# Nanobody variants against a DUF6916 domain-containing protein

Target, a DUF6916 domain-containing protein from Alphaproteobacteria: MDIAALTIQHFAPRVGESFAVETGQPGPLRIVLREAAVLSARGRPDGRDGFQLLFEGEGPYCLAQLTHRLHHDALGELEMFLVPIAGDGNRFTYQAIFS

Starting nanobody, numbered sequentially: QWQLVESGGGLVQAGGSLRLSCTASGFTFSALQLGWYRQTAGNEREWVALISSDSFTVYADSVKGRFTISRDNAKNTVYLQMNSLKPEDTAVYYCTALEKLSTTEATLYWGQGTPVTVSS

Folding the sequences together gives this model.
């Protein structure tokens, strides 16, 4: 799937579903899509809206901030820049922004 | 009425430092995710750094180790300490605030920007 063609409608029905993330670790790490939200822009002249995805993953391994290859049974292979924005060593929250 | 007001930009020699500030009003500041983007002429805005409401910090690879984002919730202010500046850091720097409205709706607010010029 071309990442430029992705819309929130590809992900909204997948809230609660897990995605496999390719890592250098034995076996794929799984993260769960917890939120898919319209991301409105204010104060920007071009005013483009986008969307935000929030994923949750279990520790202790925290995904590095970079583009990861993900797999989902319905969406296939995806490349997604994931940013860890919260964590306590047991669970981590990852953000992806599509603008 | 909300505001994001950046300050601290200017002209600096390569290898020097600047500290950008952004004061927010019209928000519950402690609940915001705050960030900085930058834009050079003719290019799209590039993410630089973010700090979560829990003070978790993240940086673009190009600035990691040189820039530090921090927040002072008592002053409703987010900072970007920029050290070891390079000419490639020359840009207009924009403060951002992400306000979550629900599990399906969020707003990304943008400041007016503060220009930074790093001379060689």
């Amino acid at each position: 799937m071309d990442i430029a063609a992705l819309t929130i409608q590809h992900f909204a029905p997948r809230v609660g579903e897990s995605f496999a993330v390719e890592t250098g670790q034995p076996g794929p790490l799984r993260i769960v899509l917890r939120e898919a939200a319209v991301l409105s822009a204010r104060g920007r002249p071009d005013g483009r809206d986008g969307f935000q995805l929030l994923f949750e993953g279990e520790g202790p391994y925290c995904l590095a901030q970079l583009t990861h290859r993900l797999h989902h049974d319905a969406l296939g292979e995806l490349e997604m820049f994931l940013v860890p924005i919260a964590g306590d060593g047991n669970r981590f929250t990852y953000q992806a922004i599509f603008s | 009425q909300w505001q994001l007001v950046e300050s601290g930009g200017g002209l600096v020699q390569a290898g020097g430092s600047l500290r950008l500030s952004c004061t927010a009003s019209g928000f519950t500041f402690s609940a915001l995710q705050l960030g900085w983007y930058r834009q050079t002429a003719g290019n799209e805005r590039e993410w630089v750094a973010l700090i979560s409401s829990d003070s978790f910090t993240v940086y673009a690879d190009s600035v990691k180790g040189r820039f530090t984002i921090s927040r002072d919730n008592a002053k409703n202010t987010v900072y970007l300490q920029m050290n070891s500046l390079k000419p490639e850091d020359t840009a207009v720097y924009y403060c951002t605030a992400l306000e979550k409205l629900s599990t399906t709706e969020a707003t990304l607010y943008w400041g007016q920007g503060t220009p930074v010029t790093v001379s060689s």

All structures and outcomes here were predicted by computation, and none was measured in the lab.

1. F56E replaced a CDR2 phenylalanine that lay against the target's Pro84, Ile85 and Ala86. Introducing it lowered the predicted affinity, and the starting design remained the baseline. Glu56 only grazed target Gly87, probably because a charged side chain was a poor substitute for a ring on this nonpolar stretch.

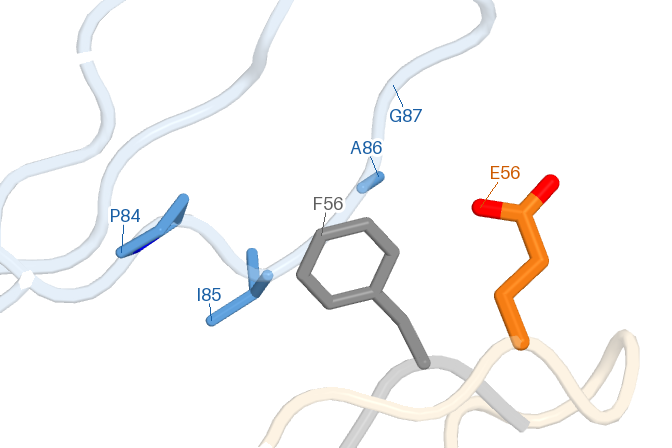
F56E beside target Pro84, Ile85, Ala86 and Gly87, with the old side chain gray, the new one orange and target residues blue. Here and below, any dashes link polar atoms that lie close in one sampled model; the description keeps to bonds found in a majority of the models.

2. S52N/T103P changed Ser52 in CDR2, which hydrogen-bonded to the backbone of target Ile85, and Thr103 in CDR3, which rested on target Glu35. The pair strengthened the modelled interaction and became the baseline. Both new residues kept those contacts, while binder Leu98 eased away from target Leu39. Asparagine may have made a better-placed bond, or proline may have stiffened the loop; this variant alone could not separate the two.

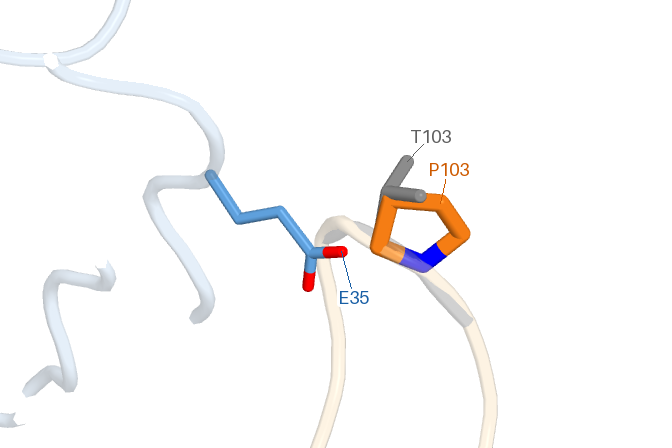
T103P beside target Glu35.

3. F56S/T104V altered Phe56, then lying on target Ile85 and Ala86, and CDR3 Thr104, which paired backbone to backbone with target Val38. Predicted affinity was severely compromised, and neither edit was kept. Val104 preserved the backbone bond, whereas Ser56 scarcely reached Ile85. Losing the ring was the likelier cause, given F56E, though a cost from the valine could not be excluded.

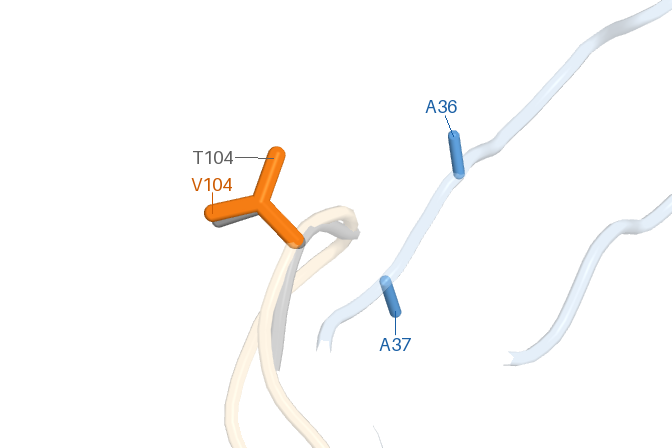
T104V near target Ala36 and Ala37.

4. A106V enlarged a CDR3 alanine whose main chain hydrogen-bonded to that of target Val38 and Ser40. Introducing valine raised the predicted affinity, and the edit joined the baseline. Val106 kept those bonds and added packing against target Ala37, Leu39 and Gln52. Its branched side chain probably filled space that alanine had left empty, while also suiting an extended backbone.

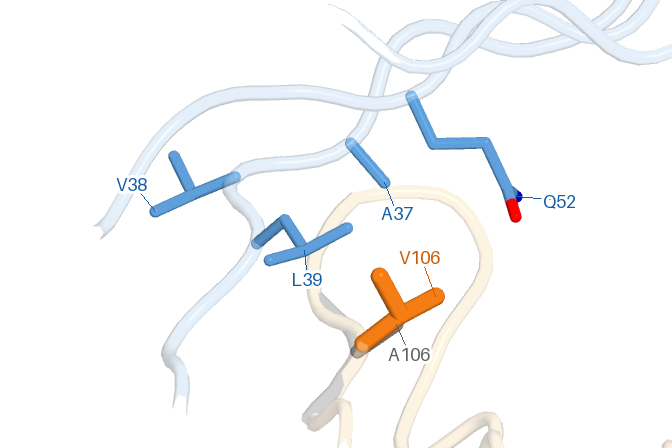
A106V among target Ala37, Val38, Leu39 and Gln52.

5. P103T put threonine back in CDR3, where proline leaned on target Glu35. This left the modelled interaction essentially alone, and the baseline kept proline. Thr103 touched the same glutamate. Since proline seemed dispensable here, the earlier gain from S52N/T103P probably came mostly from Asn52.

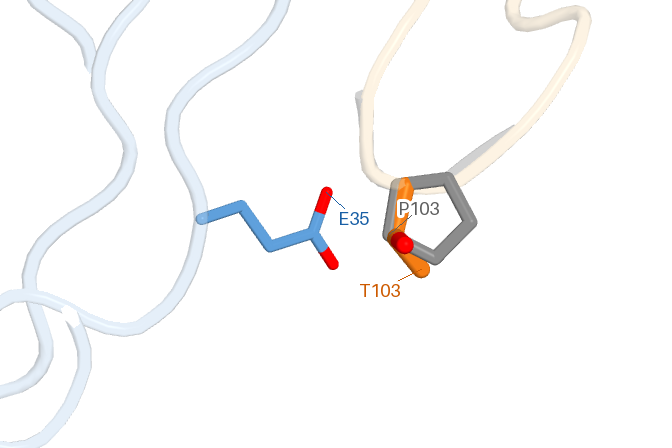
P103T beside target Glu35.

6. L108E placed a charge at a CDR3 leucine that contacted target Leu39 and paired with the backbone of target Ser40 and Arg42. Predicted affinity was compromised, so leucine stayed. Glu108 retained those contacts and even formed a salt bridge to target Arg44. Elsewhere, binder Val58 gained contact with target Gln65, and binder Val106 lost target Ala37. The salt bridge presumably did not repay the cost of partly burying a carboxylate beside Leu39.

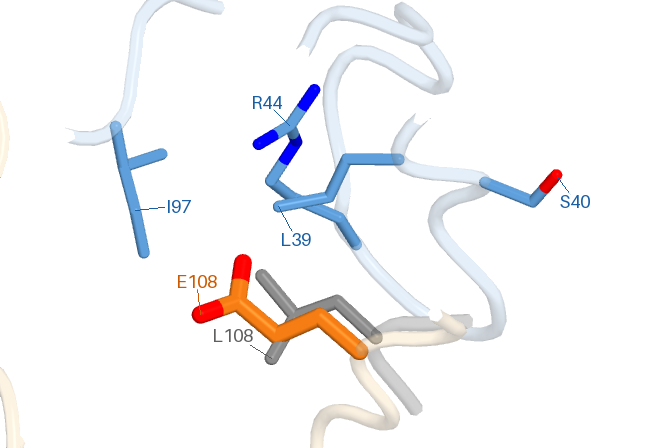
L108E with target Leu39, Ser40, Arg44 and Ile97.

7. V58S exchanged a CDR2 valine that sat against target Val83 and Pro84. Introducing serine raised the computed affinity, and it was carried forward. Ser58 hydrogen-bonded to the backbone of Pro84, while binder Leu50 picked up Val83 and binder Phe56 regained Pro84. The smaller residue seemed to add a polar anchor while letting its neighbours take over the packing.

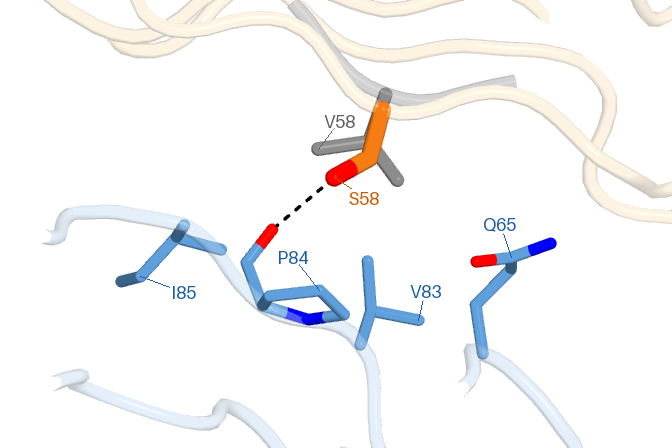
V58S with target Gln65, Val83, Pro84 and Ile85.

8. Y59W enlarged a CDR2 tyrosine that hydrogen-bonded to target Gln65 through its backbone. The thing to know about this edit is that it left the predicted interaction much as it was, so the baseline stood. Trp59 made the same bond, which presumably did not depend on the ring attached.

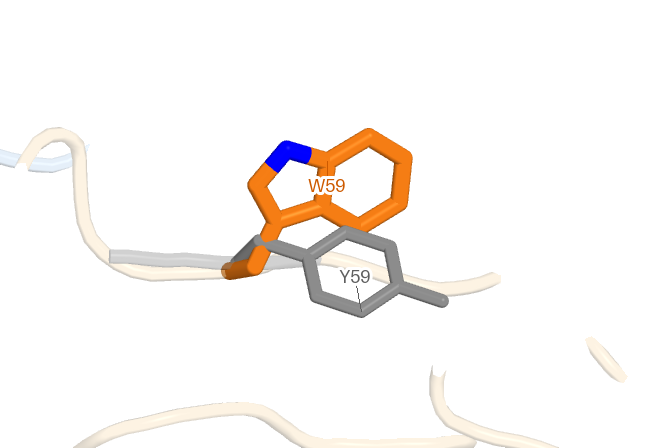
Y59W, with no target residue close enough to be drawn.

9. K100G/Y109M replaced two CDR3 residues: Lys100, salt-bridged to target Glu35, and Tyr109, which lay along target Arg42. Predicted affinity was badly compromised, and the pair was dropped. The variant could not be placed reliably on the target, so its contacts were unknown. Loss of the charge, a looser loop with glycine and loss of the ring against arginine were all plausible causes, and neither edit was tested alone.

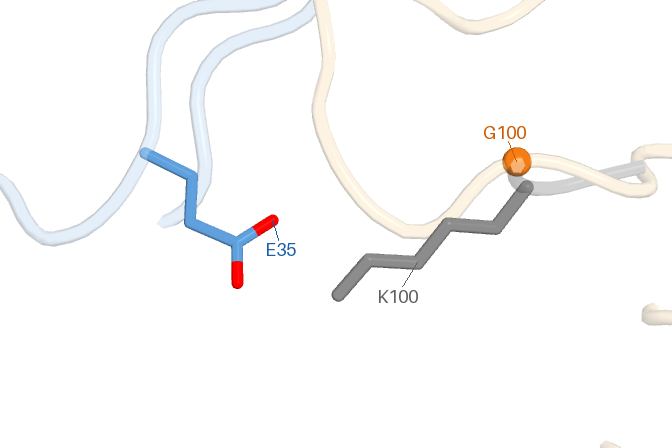
K100G near target Glu35, with the variant laid onto the baseline's pose.

10. P103E put an acid where the CDR3 proline touched target Glu35. Introducing it kept the predicted affinity about level, and proline was retained. Glu103 still rested against Glu35 despite their like charges. Exposure to solvent, or the nearby binder Lys100, may have softened the repulsion.

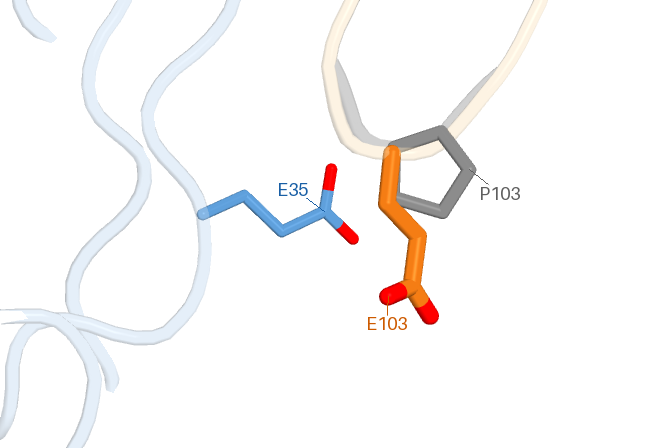
P103E beside target Glu35.

11. N52L swapped the CDR2 asparagine that bonded to the backbone of target Ile85 for a nonpolar residue of similar size. It greatly weakened the modelled interaction and was not kept. Leu52 touched Ile85 but could not hydrogen-bond to it. Target Gln65 also traded its bond with binder Asp61 for one with binder Ser58, and binder Val106 lost target Ala37. Most likely leucine covered a polar backbone group while depriving it of a partner.

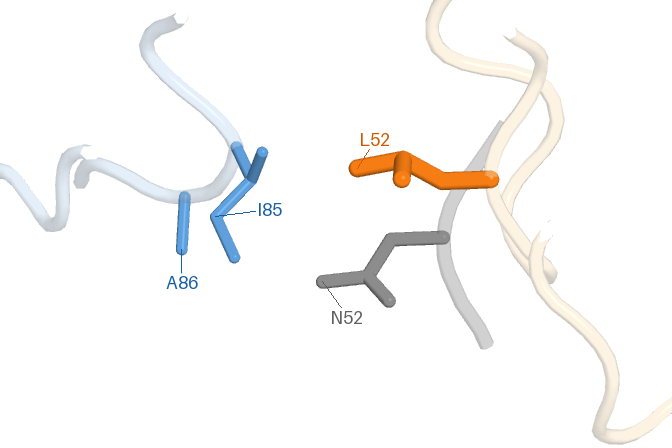
N52L beside target Ile85 and Ala86.

12. Y59N removed the ring from the CDR2 tyrosine whose main chain bonded to target Gln65. Predicted affinity was essentially unaltered, and the baseline did not change. Asn59 maintained the bond. With tryptophan and asparagine both tolerated, this position appeared to contribute through its backbone.

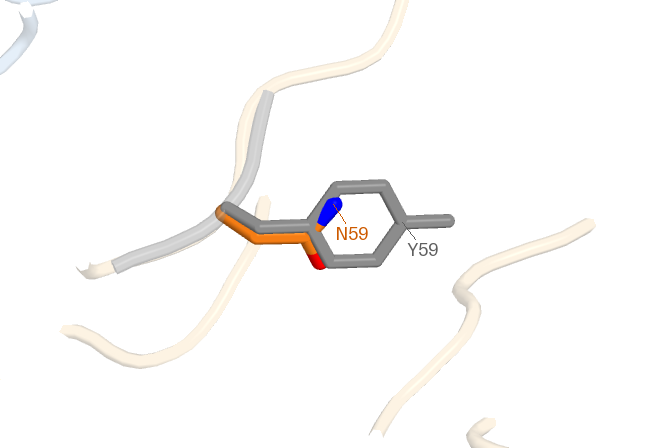
Y59N, with no target residue near enough to show.

13. L50M/V106M changed CDR2 Leu50, which covered target Val83 and Ile85, and CDR3 Val106, nestled among target Ala37, Leu39 and Gln52. Introducing the methionines lowered the predicted affinity, so both were left out. Met50 lost Val83, Met106 lost Leu39 while keeping its backbone bonds, and binder Pro103 came away from target Glu35. Long, flexible chains may have fitted less snugly than branched ones, but the cost could not be assigned to either edit.

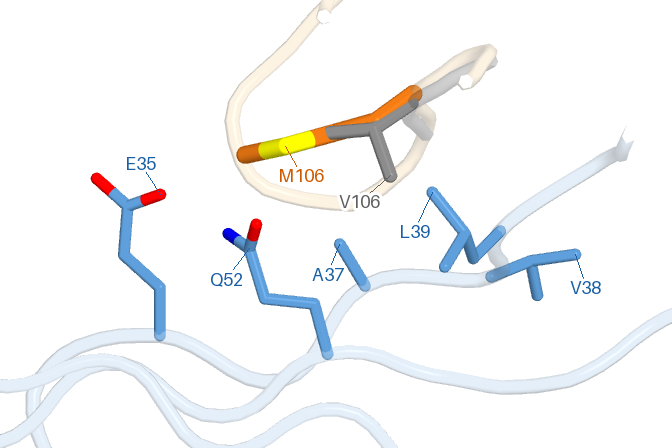
V106M with target Glu35, Ala37, Val38, Leu39 and Gln52.

14. L98Q put a polar group at a CDR3 leucine that only brushed target Leu39, Gln52 and Gln95. The edit weakened the computed interaction, and leucine stayed. Gln98 hydrogen-bonded to Gln52 and Gln95, but binder Gln33 in CDR1 lost its own bond to Gln95 and settled against target Ile85. Binder Val106 also lost target Ala37. The new bonds apparently displaced an existing one and may not have paid for desolvating the amide.

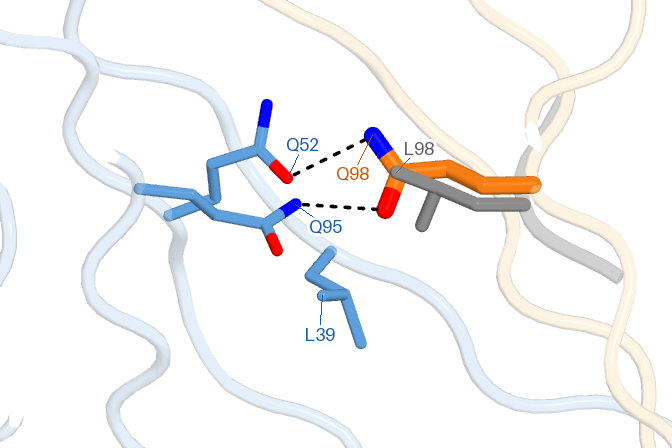
L98Q with target Leu39, Gln52 and Gln95.

15. L108M was a conservative change at the CDR3 leucine lying on target Leu39. Predicted affinity was about unaltered, and the baseline was retained. Met108 lost the Leu39 contact but kept the backbone pairing with target Ser40 and Arg42. That suggested the trouble with L108E had been its charge more than the absence of leucine.

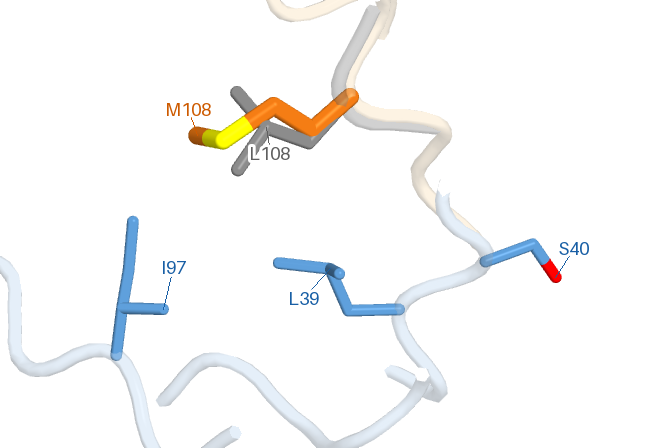
L108M with target Leu39, Ser40 and Ile97.

16. S55G/P103T changed CDR2 Ser55, which had no lasting contact with the target, and CDR3 Pro103, next to target Glu35. Introducing both kept the predicted affinity roughly where it was, and neither was adopted. Gly55 likewise made no consistent contact, and Thr103 again touched Glu35. Neither side chain seemed to matter much.

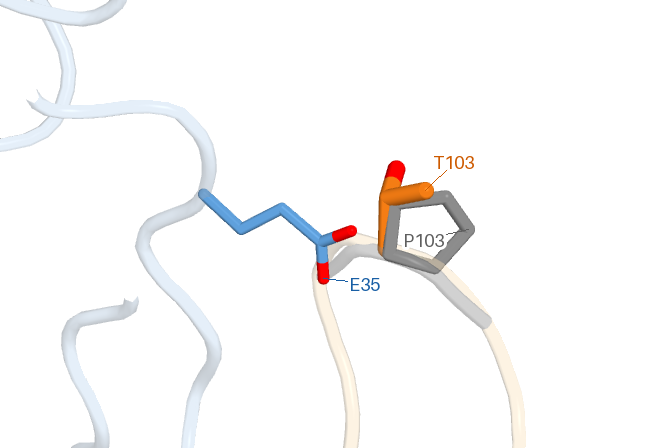
P103T next to target Glu35.

17. F56Y added a hydroxyl to the CDR2 ring that by now spanned target Pro84, Ile85, Ala86 and Gly87. It left the modelled interaction about the same, and phenylalanine stayed. Tyr56 covered the same residues, consistent with the ring being what counted. In the binder's framework, Arg45 lay near target Arg48 instead of target Arg44, exchanging one like-charged neighbour for another.

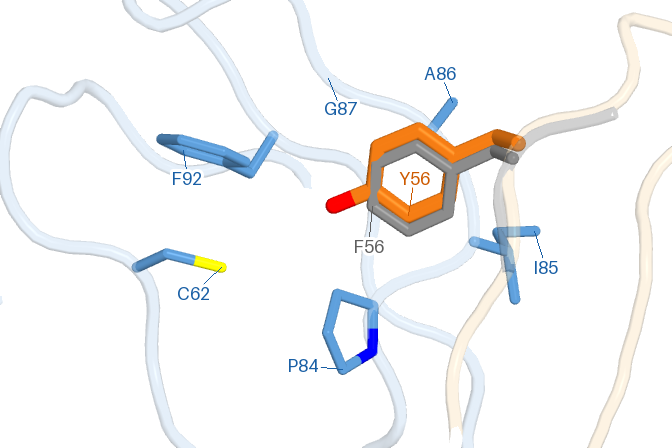
F56Y with target Cys62, Pro84, Ile85, Ala86, Gly87 and Phe92.

The best design overall carried S52N/V58S/T103P/A106V. Its interface was confidently modelled, and it was predicted to bind far better than the start.

Final sequence: QWQLVESGGGLVQAGGSLRLSCTASGFTFSALQLGWYRQTAGNEREWVALINSDSFTSYADSVKGRFTISRDNAKNTVYLQMNSLKPEDTAVYYCTALEKLSPTEVTLYWGQGTPVTVSS

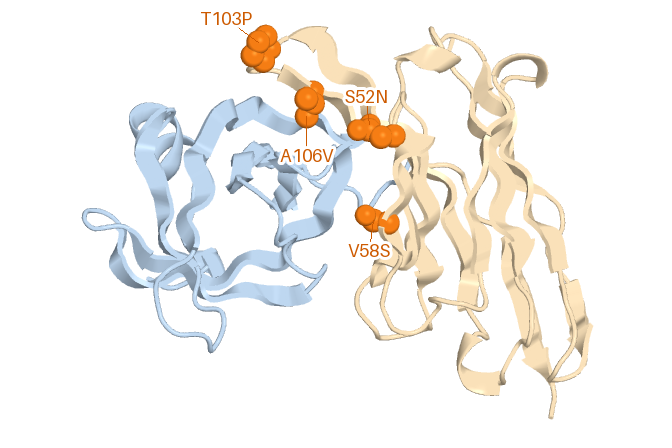
The whole final complex, with the target pale blue, the binder pale orange and side chains that differ from the start as orange spheres.

The predictions favored a binder that engaged two stretches of this target. Along the first, binder positions 104, 106, 108 and 110 paired with the backbone of target Val38, Ser40 and Arg42. Here a compact, branched valine suited position 106, and either leucine or methionine served at 108. Binder Lys100 against target Glu35 and binder Tyr109 against target Arg42 looked worth preserving, although they were only changed together.

Along the second stretch, target Val83 to Gly87, the predictions favored an aromatic ring at binder position 56 and small hydrogen-bond donors facing the target's backbone, asparagine at 52 and serine at 58, with binder Leu50 packed alongside. Binder positions 55, 59 and 103 tolerated the substitutions tried. The changes to avoid were removing the ring at 56, making 52 nonpolar, lengthening 50 and 106 together to methionine, and putting glutamine at 98 or glutamate at 108, where new polar contacts came with weaker predicted binding.